# Minibinder design against a Mixta CdiI immunity protein

The target was the CdiI immunity protein domain-containing protein from Mixta.

Target sequence: MSNENYPSMREFFDIIWGPTSSDSFGFSYPEMVSTYINSVGRDEYLDYIIADIDKFLKEHPENASASVAFDALFSLPGFSLRFPPTLTVFLTWLSSYLKELAQQ

Starting binder: EMKMLSNKLMDKIIDLFAEAVDEFIEMGGDSDEDIEKVVDKFLEKVEEVSEEEKEEIDDEYYEYFRNQLREELEILMQ

Here is the predicted structure of the unmutated complex.
């Protein structure tokens, strides 16, 4: 009920890996991420994605509960399974990678 | 080192994951033995789908899938 607390993170994941995504943005996680970010730009939007991810990790520090919350956010059972080696490790890497892209 | 699996294979694995969770709930799973039975059956089905799709799944992926399902079933048991 209350929250849609991570709107930019939701949009980011839905576009790249969601069920309505018709095309691959690449063949590796870094390639897919950089391809999308290059197409939309490295401005204020990227900062919002990073902030949402960092907030999510702070609120869900353990992988099992993070995975449940993540799947519920998208209403997609098992969606977190796409992101090895665990969702929290993946999101930690992703936040760091996006920060690097923002500085380019 | 975990390369991306094809979307088609991953979609099927996610469906199998959801079925395993439902099976655990329907059987009234309440022990580590129940968890391991469901996990083992899930991984057998993942192997079958890998063969059907003719796409190999590395051992690291099987361990990943095992750990993820085990963790979810442990939460459900609480």
């Amino acid at each position: 009920m209350s929250n849609e607390n991570y709107p930019s993170m939701r949009e980011f994941f839905d576009i790249i890996w969601g069920p309505t995504s018709s095309d691959s943005f690449g063949f590796s996680y870094p390639e897919m991420v950089s391809t999308y970010i290059n197409s939309v730009g490295r401005d204020e939007y990227l900062d919002y994605i990073i902030a949402d991810i960092d907030k999510f990790l702070k609120e869900h520090p353990e992988n099992a509960s993070a995975s449940v919350a993540f799947d519920a956010l998208f209403s997609l059972p098992g969606f977190s399974l796409r992101f090895p080696p665990t969702l929290t490790v993946f999101l930690t890497w992703l936040s760091s990678y996006l920060k690097e892209l923002a500085q380019q | 080192e975990m390369k991306m699996l094809s979307n088609k294979l991953m979609d099927k694995i996610i469906d199998l994951f959801a079925e395993a969770v439902d099976e655990f709930i329907e059987m009234g799973g309440d022990s580590d033995e129940d968890i391991e039975k469901v996990v083992d059956k899930f991984l057998e089905k993942v192997e079958e789908v890998s063969e059907e799709e003719k796409e190999e799944i590395d051992d690291e992926y099987y361990e990943y899938f095992r750990n993820q399902l085990r963790e979810e079933l442990e939460i459900l048991m609480q």

All structures and binding effects described here came from computation, not from measurement.

## The patch around target L81

Round 1 made Y61A and Y64D in the binder's helix 3. Y61 had rested on target P84, while Y64 had packed against L81, P84 and P85 and hydrogen-bonded to the backbone of S80 and L81. The pair was predicted to weaken binding greatly. A61 made no lasting contact, D64 only grazed target P85 and T86, and the binder shifted. Losing aromatic cover over the prolines was a likely cause, though the two effects could not be separated.

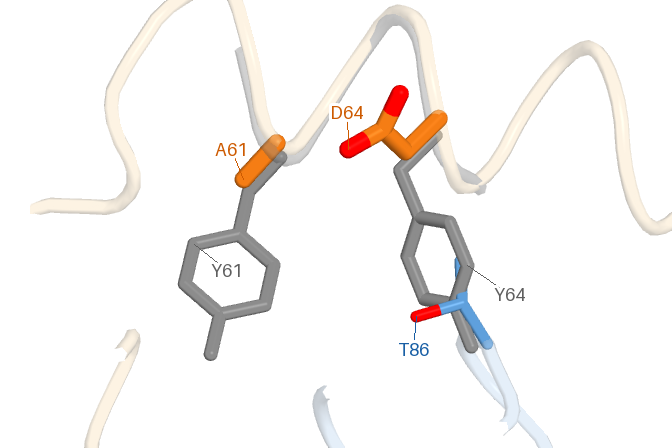
Y64D and Y61A near target T86, with the old binder laid onto the new pose, old side chains in gray, new ones in orange and target residues in blue. Only one of the repeated predictions is pictured each time, with dashes for its possible hydrogen bonds; a bond that most other predictions lack is treated as absent in the text.

Round 2 changed helix 1 with M10K and I14V. M10 had lain against target R82, and I14 against G78, L81 and R82. The short version: likely much worse binding. No reliable bound arrangement emerged, so there were no contacts to read. A lysine beside the target's arginine may have been repelled, but neither substitution was tested alone.

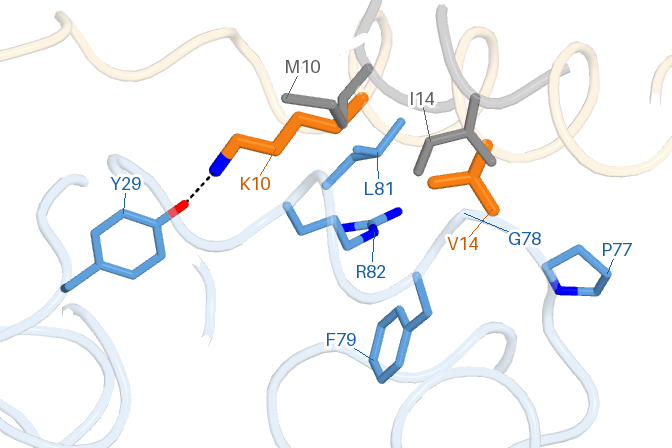
I14V and M10K, shown with target P77, G78, L81 and R82.

## The N-terminal loop and the flanks of the interface

Round 3 combined M4F and E72Q. M4, in the binder's N-terminal loop, had packed on target F27, S28, Y29 and M32, and E72 in helix 3 had just reached V68. When these entered the current lead, still the starting design, predicted binding was essentially unchanged. F4 kept the methionine's partners except S28, while Q72 packed on target V68 and hydrogen-bonded to D71. Binder Y64 lost its bond to target S80, so gains and losses may have cancelled.

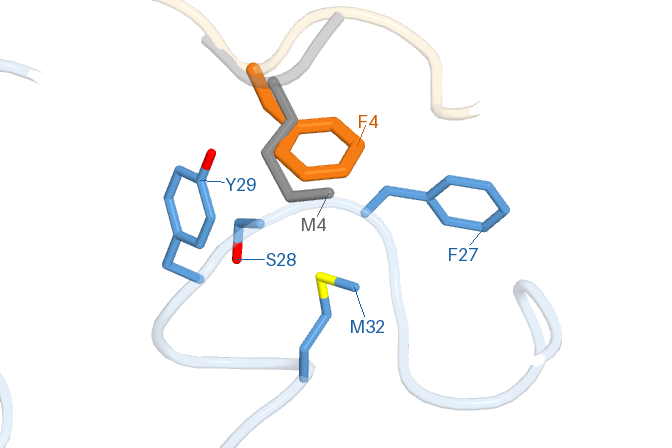
M4F beside target F27, S28, Y29 and M32.

Round 4 tried M4I and E72D at the same sites, replacing the methionine on the target's F27 patch and the glutamate near its V68. With these installed, the design was expected to be an inferior binder. I4 missed target F27, D72 had no stable partner, and binder M2 and Y61 lost proline contacts. Shorter reach at either position could have been responsible.

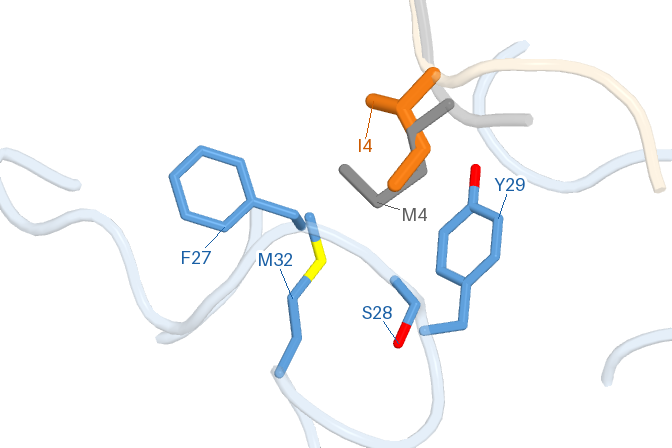
M4I with target F27, S28, Y29 and M32.

Round 5 introduced I14P and E71M. Binder I14 had sat on target G78, L81 and R82, whereas binder E71 had only brushed N63 and A64. Predicted binding verdict: greatly worsened. The complex could not be modelled with confidence. Proline lacks the backbone NH that a helix needs and plausibly disrupted helix 1, although a contribution from E71M could not be excluded.

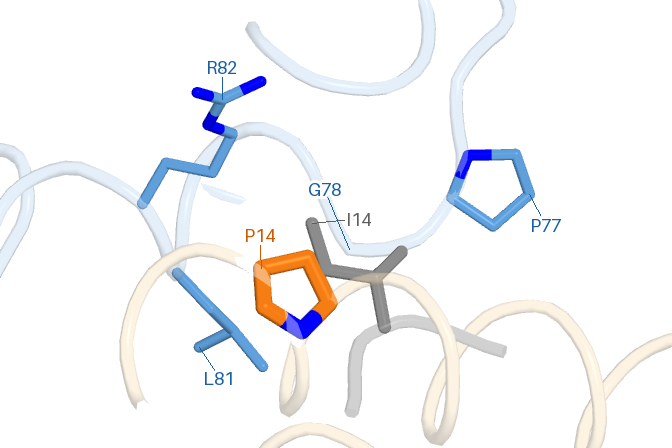
I14P with target P77, G78, L81 and R82.

Round 6 paired L16A in helix 1 with I75V in helix 3. L16 had made no persistent target contact, and I75 had packed on target A64. Against the target, this variant was predicted to perform better, and it became the current lead. A16 stayed out of the interface, V75 touched both target A64 and V68, and binder E71 and E72 settled onto A64 and V68, respectively. The smaller valine may have let helix 3 sit more snugly, though L16A could have helped indirectly.

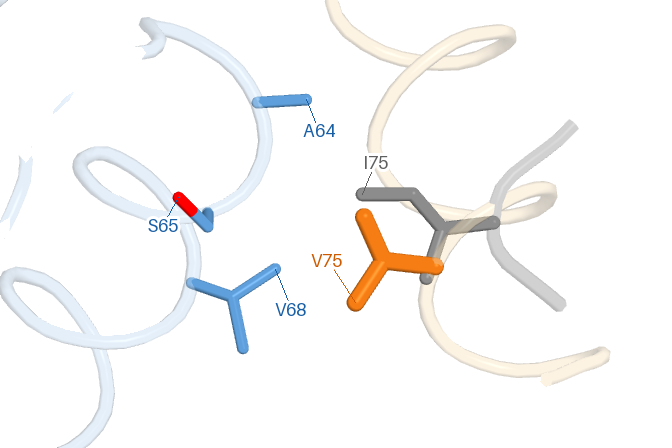
I75V facing target A64, S65 and V68.

Round 7 tested Q68R alone in helix 3, where the glutamine had hydrogen-bonded to target N63 and packed on L81. The substitution weakened computed binding. R68 kept L81 but bonded to target S80 instead of N63, while binder E72 came off target V68 and V75 came off A64. The long arginine probably unsettled the neighbouring helix packing.

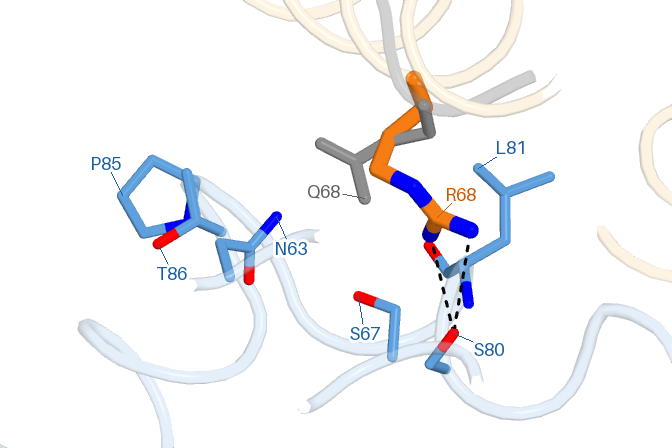
Q68R among target N63, S67, S80 and L81.

## The target's P77 to T86 stretch

Round 8 made I14S, replacing the binder isoleucine that lay across target G78, L81 and R82. In short: likely no change in binding. S14 only skimmed target P77, G78 and R82, but binder M10 picked up L81. That may have compensated, and a large hydrophobic residue at position 14 appeared dispensable.

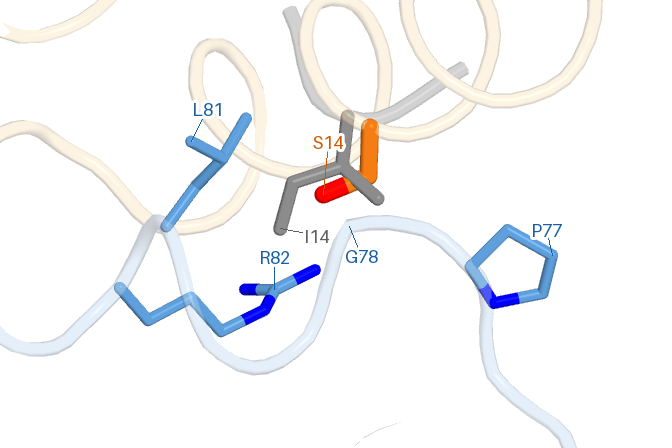
I14S with target P77, G78, L81 and R82.

Round 9 combined I14K and Y64F. I14 had covered target G78, L81 and R82, and Y64 had bonded to the backbone of L81 while packing on L81, P84 and P85. When both were introduced into the current lead, modelled binding was weakened. K14 retained only its packing on target G78 and brought a positive charge close to R82. F64 spread onto target F83 and T86 but had no hydroxyl for the backbone bond. Either the charge or the missing bond might have cost affinity in the prediction.

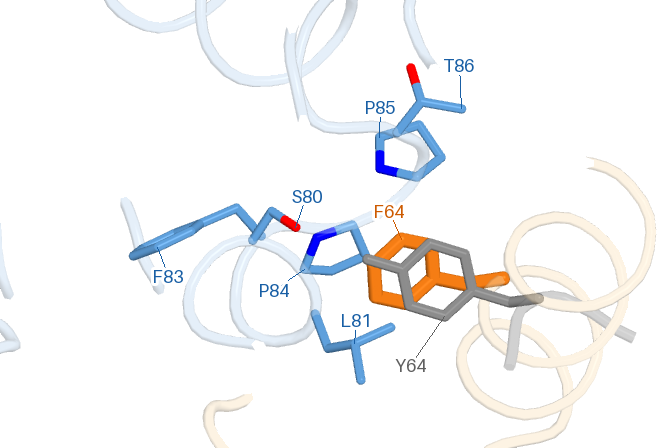
Y64F against target L81, F83, P84, P85 and T86.

Round 10 brought in N7D and Y64R. N7 in helix 1 had hardly reached target R82, and Y64 had held L81 and the P84–P85 pair. With these in place, the binder was predicted to be inferior. D7 formed a salt bridge with target R82, and R64 bonded to the backbone of S80, L81, F83 and P85. However, R64 left P84, binder I14 left L81, and binder Q68 and E71 lost their bonds to target N63. The new polar contacts apparently did not repay those losses.

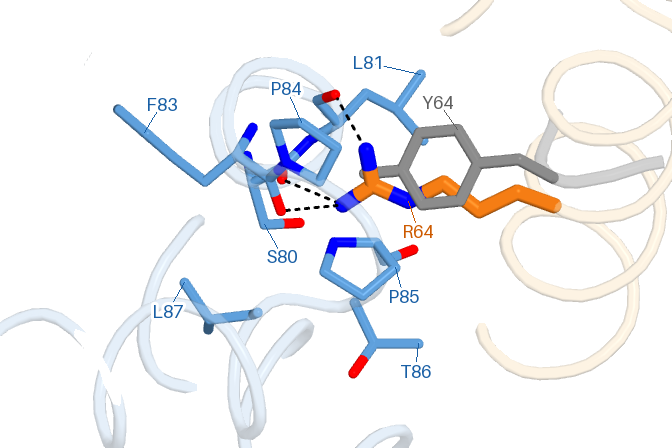
Y64R with target S80, L81, F83, P84 and P85.

Round 11 took I14K by itself, again replacing the isoleucine on target G78, L81 and R82. The computed verdict on binding: worsened. K14 packed only on G78, and binder M10 moved onto target L81 as it had with serine. Since serine was tolerated, the lysine's length or its charge near target R82 was a likelier problem than the missing isoleucine. This substitution could also have accounted for round 9.

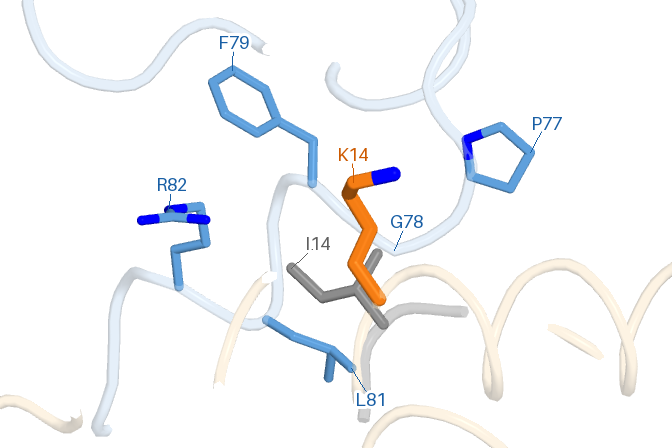
I14K near target P77, G78, L81 and R82.

Round 12 made M10G and F17Y in helix 1. M10 had leaned on target R82, and F17 on G78 and L81. The variant was predicted to perform far worse against the target than the current lead. G10 scarcely met R82, while Y17 kept the phenylalanine's partners. Binder I14 and Y64 lost, respectively, their packing and their backbone bond with target L81. Glycine may have loosened the helix, or the added hydroxyl may have fitted poorly; the pairing left this open.

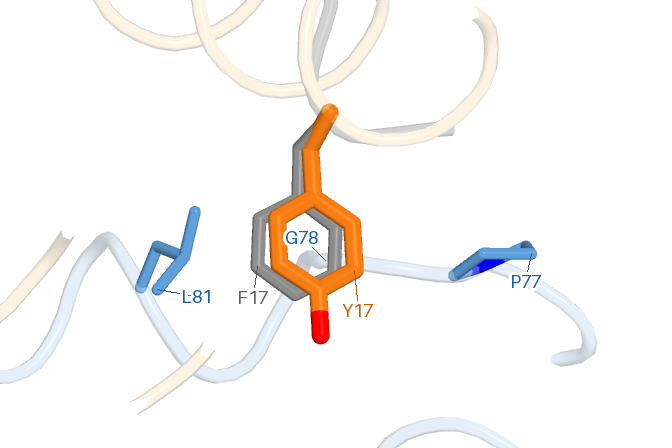
F17Y over target P77, G78 and L81.

Round 13 made the single substitution F17I, at the binder ring that had covered target G78 and L81. It was predicted to weaken binding sharply. I17 made only a glancing contact with L81, and binder I14 and F65 lost that leucine too. The ring seemed to organize the hydrophobic cluster around target L81 in a way that a shorter, branched side chain could not.

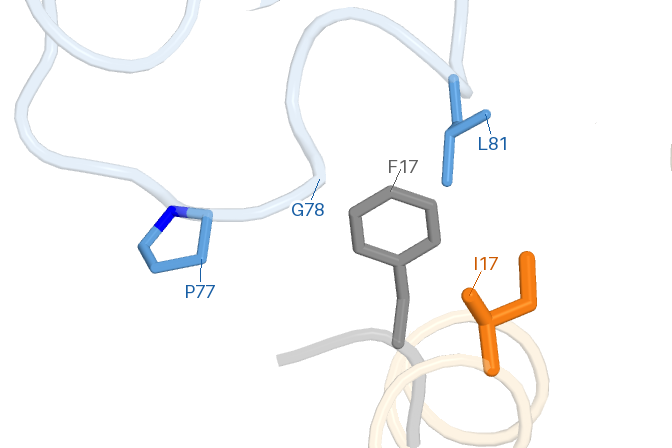
F17I with target P77, G78 and L81.

Round 14 tested D11H in helix 1, where the aspartate had formed a salt bridge with target R82. The short version: probably worse binding. H11 found no regular partner, and a new hydrogen bond from binder N7 to R82 did not make up the difference. A mostly neutral histidine was presumably a poor replacement for a negative charge facing arginine.

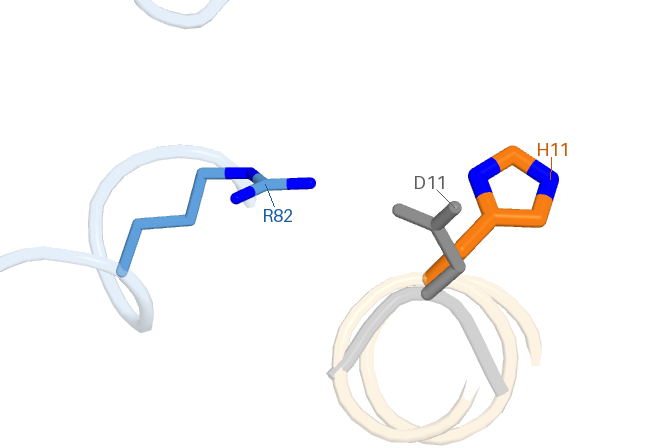
D11H opposite target R82.

Round 15 isolated Y64R, replacing the tyrosine that had bonded to target L81 and packed on it and both prolines. When it was introduced into the current lead, predicted binding was greatly weakened. As in round 10, R64 bonded extensively to the target backbone but gave up P84, and the binder's bonds to target N63 disappeared. This surface seemed to suit a flat ring better than a flexible, charged chain. The milder loss in round 10 suggested that N7D had offset some of the damage.

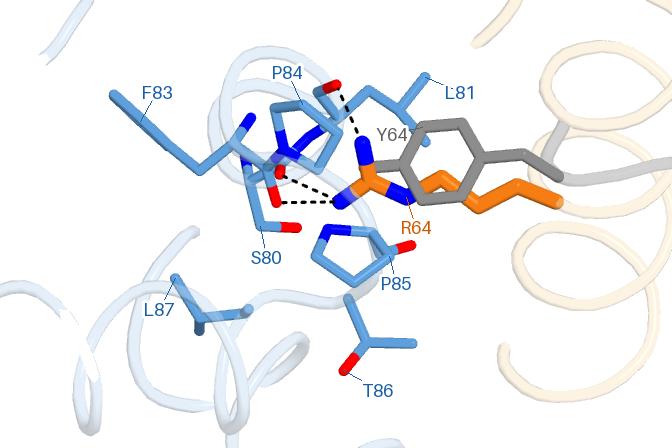
Y64R alongside target S80, L81, F83, P84 and P85.

## Helix 3 and its neighbours

Round 16 made E72Y. The binder's glutamate had packed on target V68, close to the like charge of target D71. With tyrosine installed, the design was expected to be a superior binder, and it became the current lead. Y72 packed on target S67, V68 and D71 and hydrogen-bonded to D71. Binder V75 gained S65 and L76 gained V68, although binder E71 let go of N63 and A64. Glutamine had also removed the charge and bonded to D71 in round 3, with no net gain alongside M4F, so the ring's broader packing probably mattered.

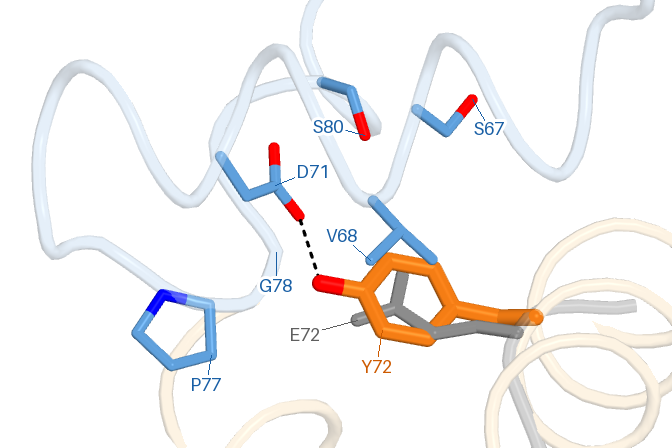
E72Y against target S67, V68 and D71.

Round 17 combined Y64F and Q68S. Both original residues had packed on target L81, with Y64 also bonding to its backbone and covering the prolines, and Q68 bonding to N63. Predicted binding verdict: severely worsened. Both hydrogen bonds vanished, F64 kept only L81 and P85, and S68 barely reached L81. The binder's N-terminal loop also lost contacts. Removing neighbouring polar anchors together may have loosened this side of the interface.

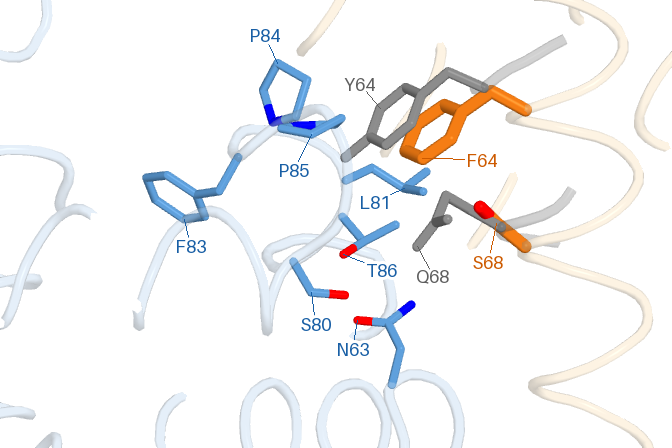
Y64F and Q68S with target N63, L81, P84 and P85.

Round 18 paired A18S with Q68S. A18 in helix 1 had lightly touched target P77, and Q68 had engaged N63 and L81. Against the target, the variant was predicted to perform on par with the current lead, which was retained. S68 again lost N63 and most of its L81 contact, but S18 bonded to the backbone of target P77, and binder F17 packed on that proline. Either these gains compensated, or Q68S cost little and Y64F drove the loss in round 17.

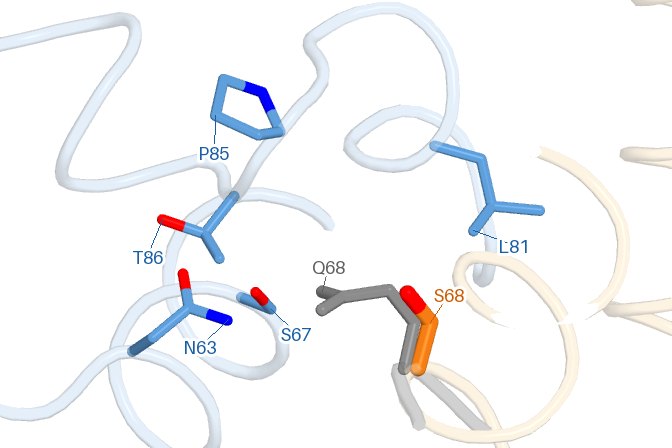
Q68S near target N63, S67 and L81.

## What the target wants

The best design overall was the lead from round 16, carrying L16A, E72Y and I75V. It was predicted to bind far better than the starting binder, with a confidently modelled interface.

Final binder: EMKMLSNKLMDKIIDAFAEAVDEFIEMGGDSDEDIEKVVDKFLEKVEEVSEEEKEEIDDEYYEYFRNQLREYLEVLMQ

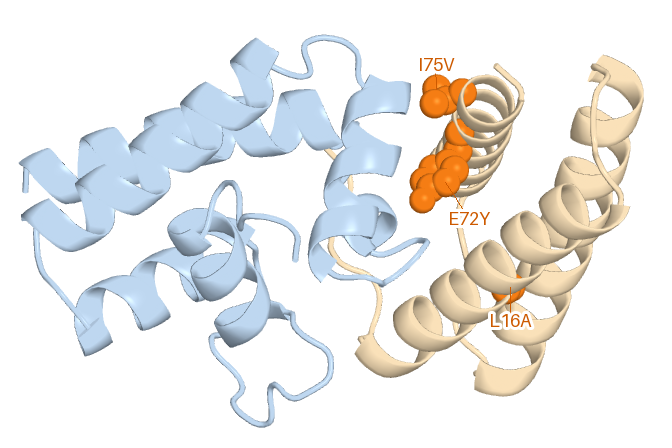
The whole final complex, with the target in pale blue, the binder in pale orange and the side chains that differ from the start as orange spheres.

The predictions favored a hydrophobic cluster around target L81, built from binder I14, F17, Y64, F65 and Q68. Phenylalanine was preferred at 17, and tyrosine at 64, where it offered both a ring for the target's prolines and a hydrogen bond to its backbone. Target R82 was best met by an acidic residue at binder position 11, with M10 packing alongside. Aspartate at 7 looked promising but was never tested alone.

On the target helix bearing A64, V68 and D71, the predictions favored tyrosine at binder position 72 and, in company with L16A, a compact valine at 75. Binder M2 and M4 covered the target's prolines and its Y29–M32 patch. Serine was tolerated at 14, and at 68 when paired with A18S.

The predictions argued against lysine near target R82, arginine at binder position 64 or 68, isoleucine at 17 and removal of the charge at 11. Proline and glycine in helix 1 also looked risky, though both were seen only in paired substitutions. Added hydrogen bonds did not improve predicted binding when they came at the expense of packing around target L81 and the prolines.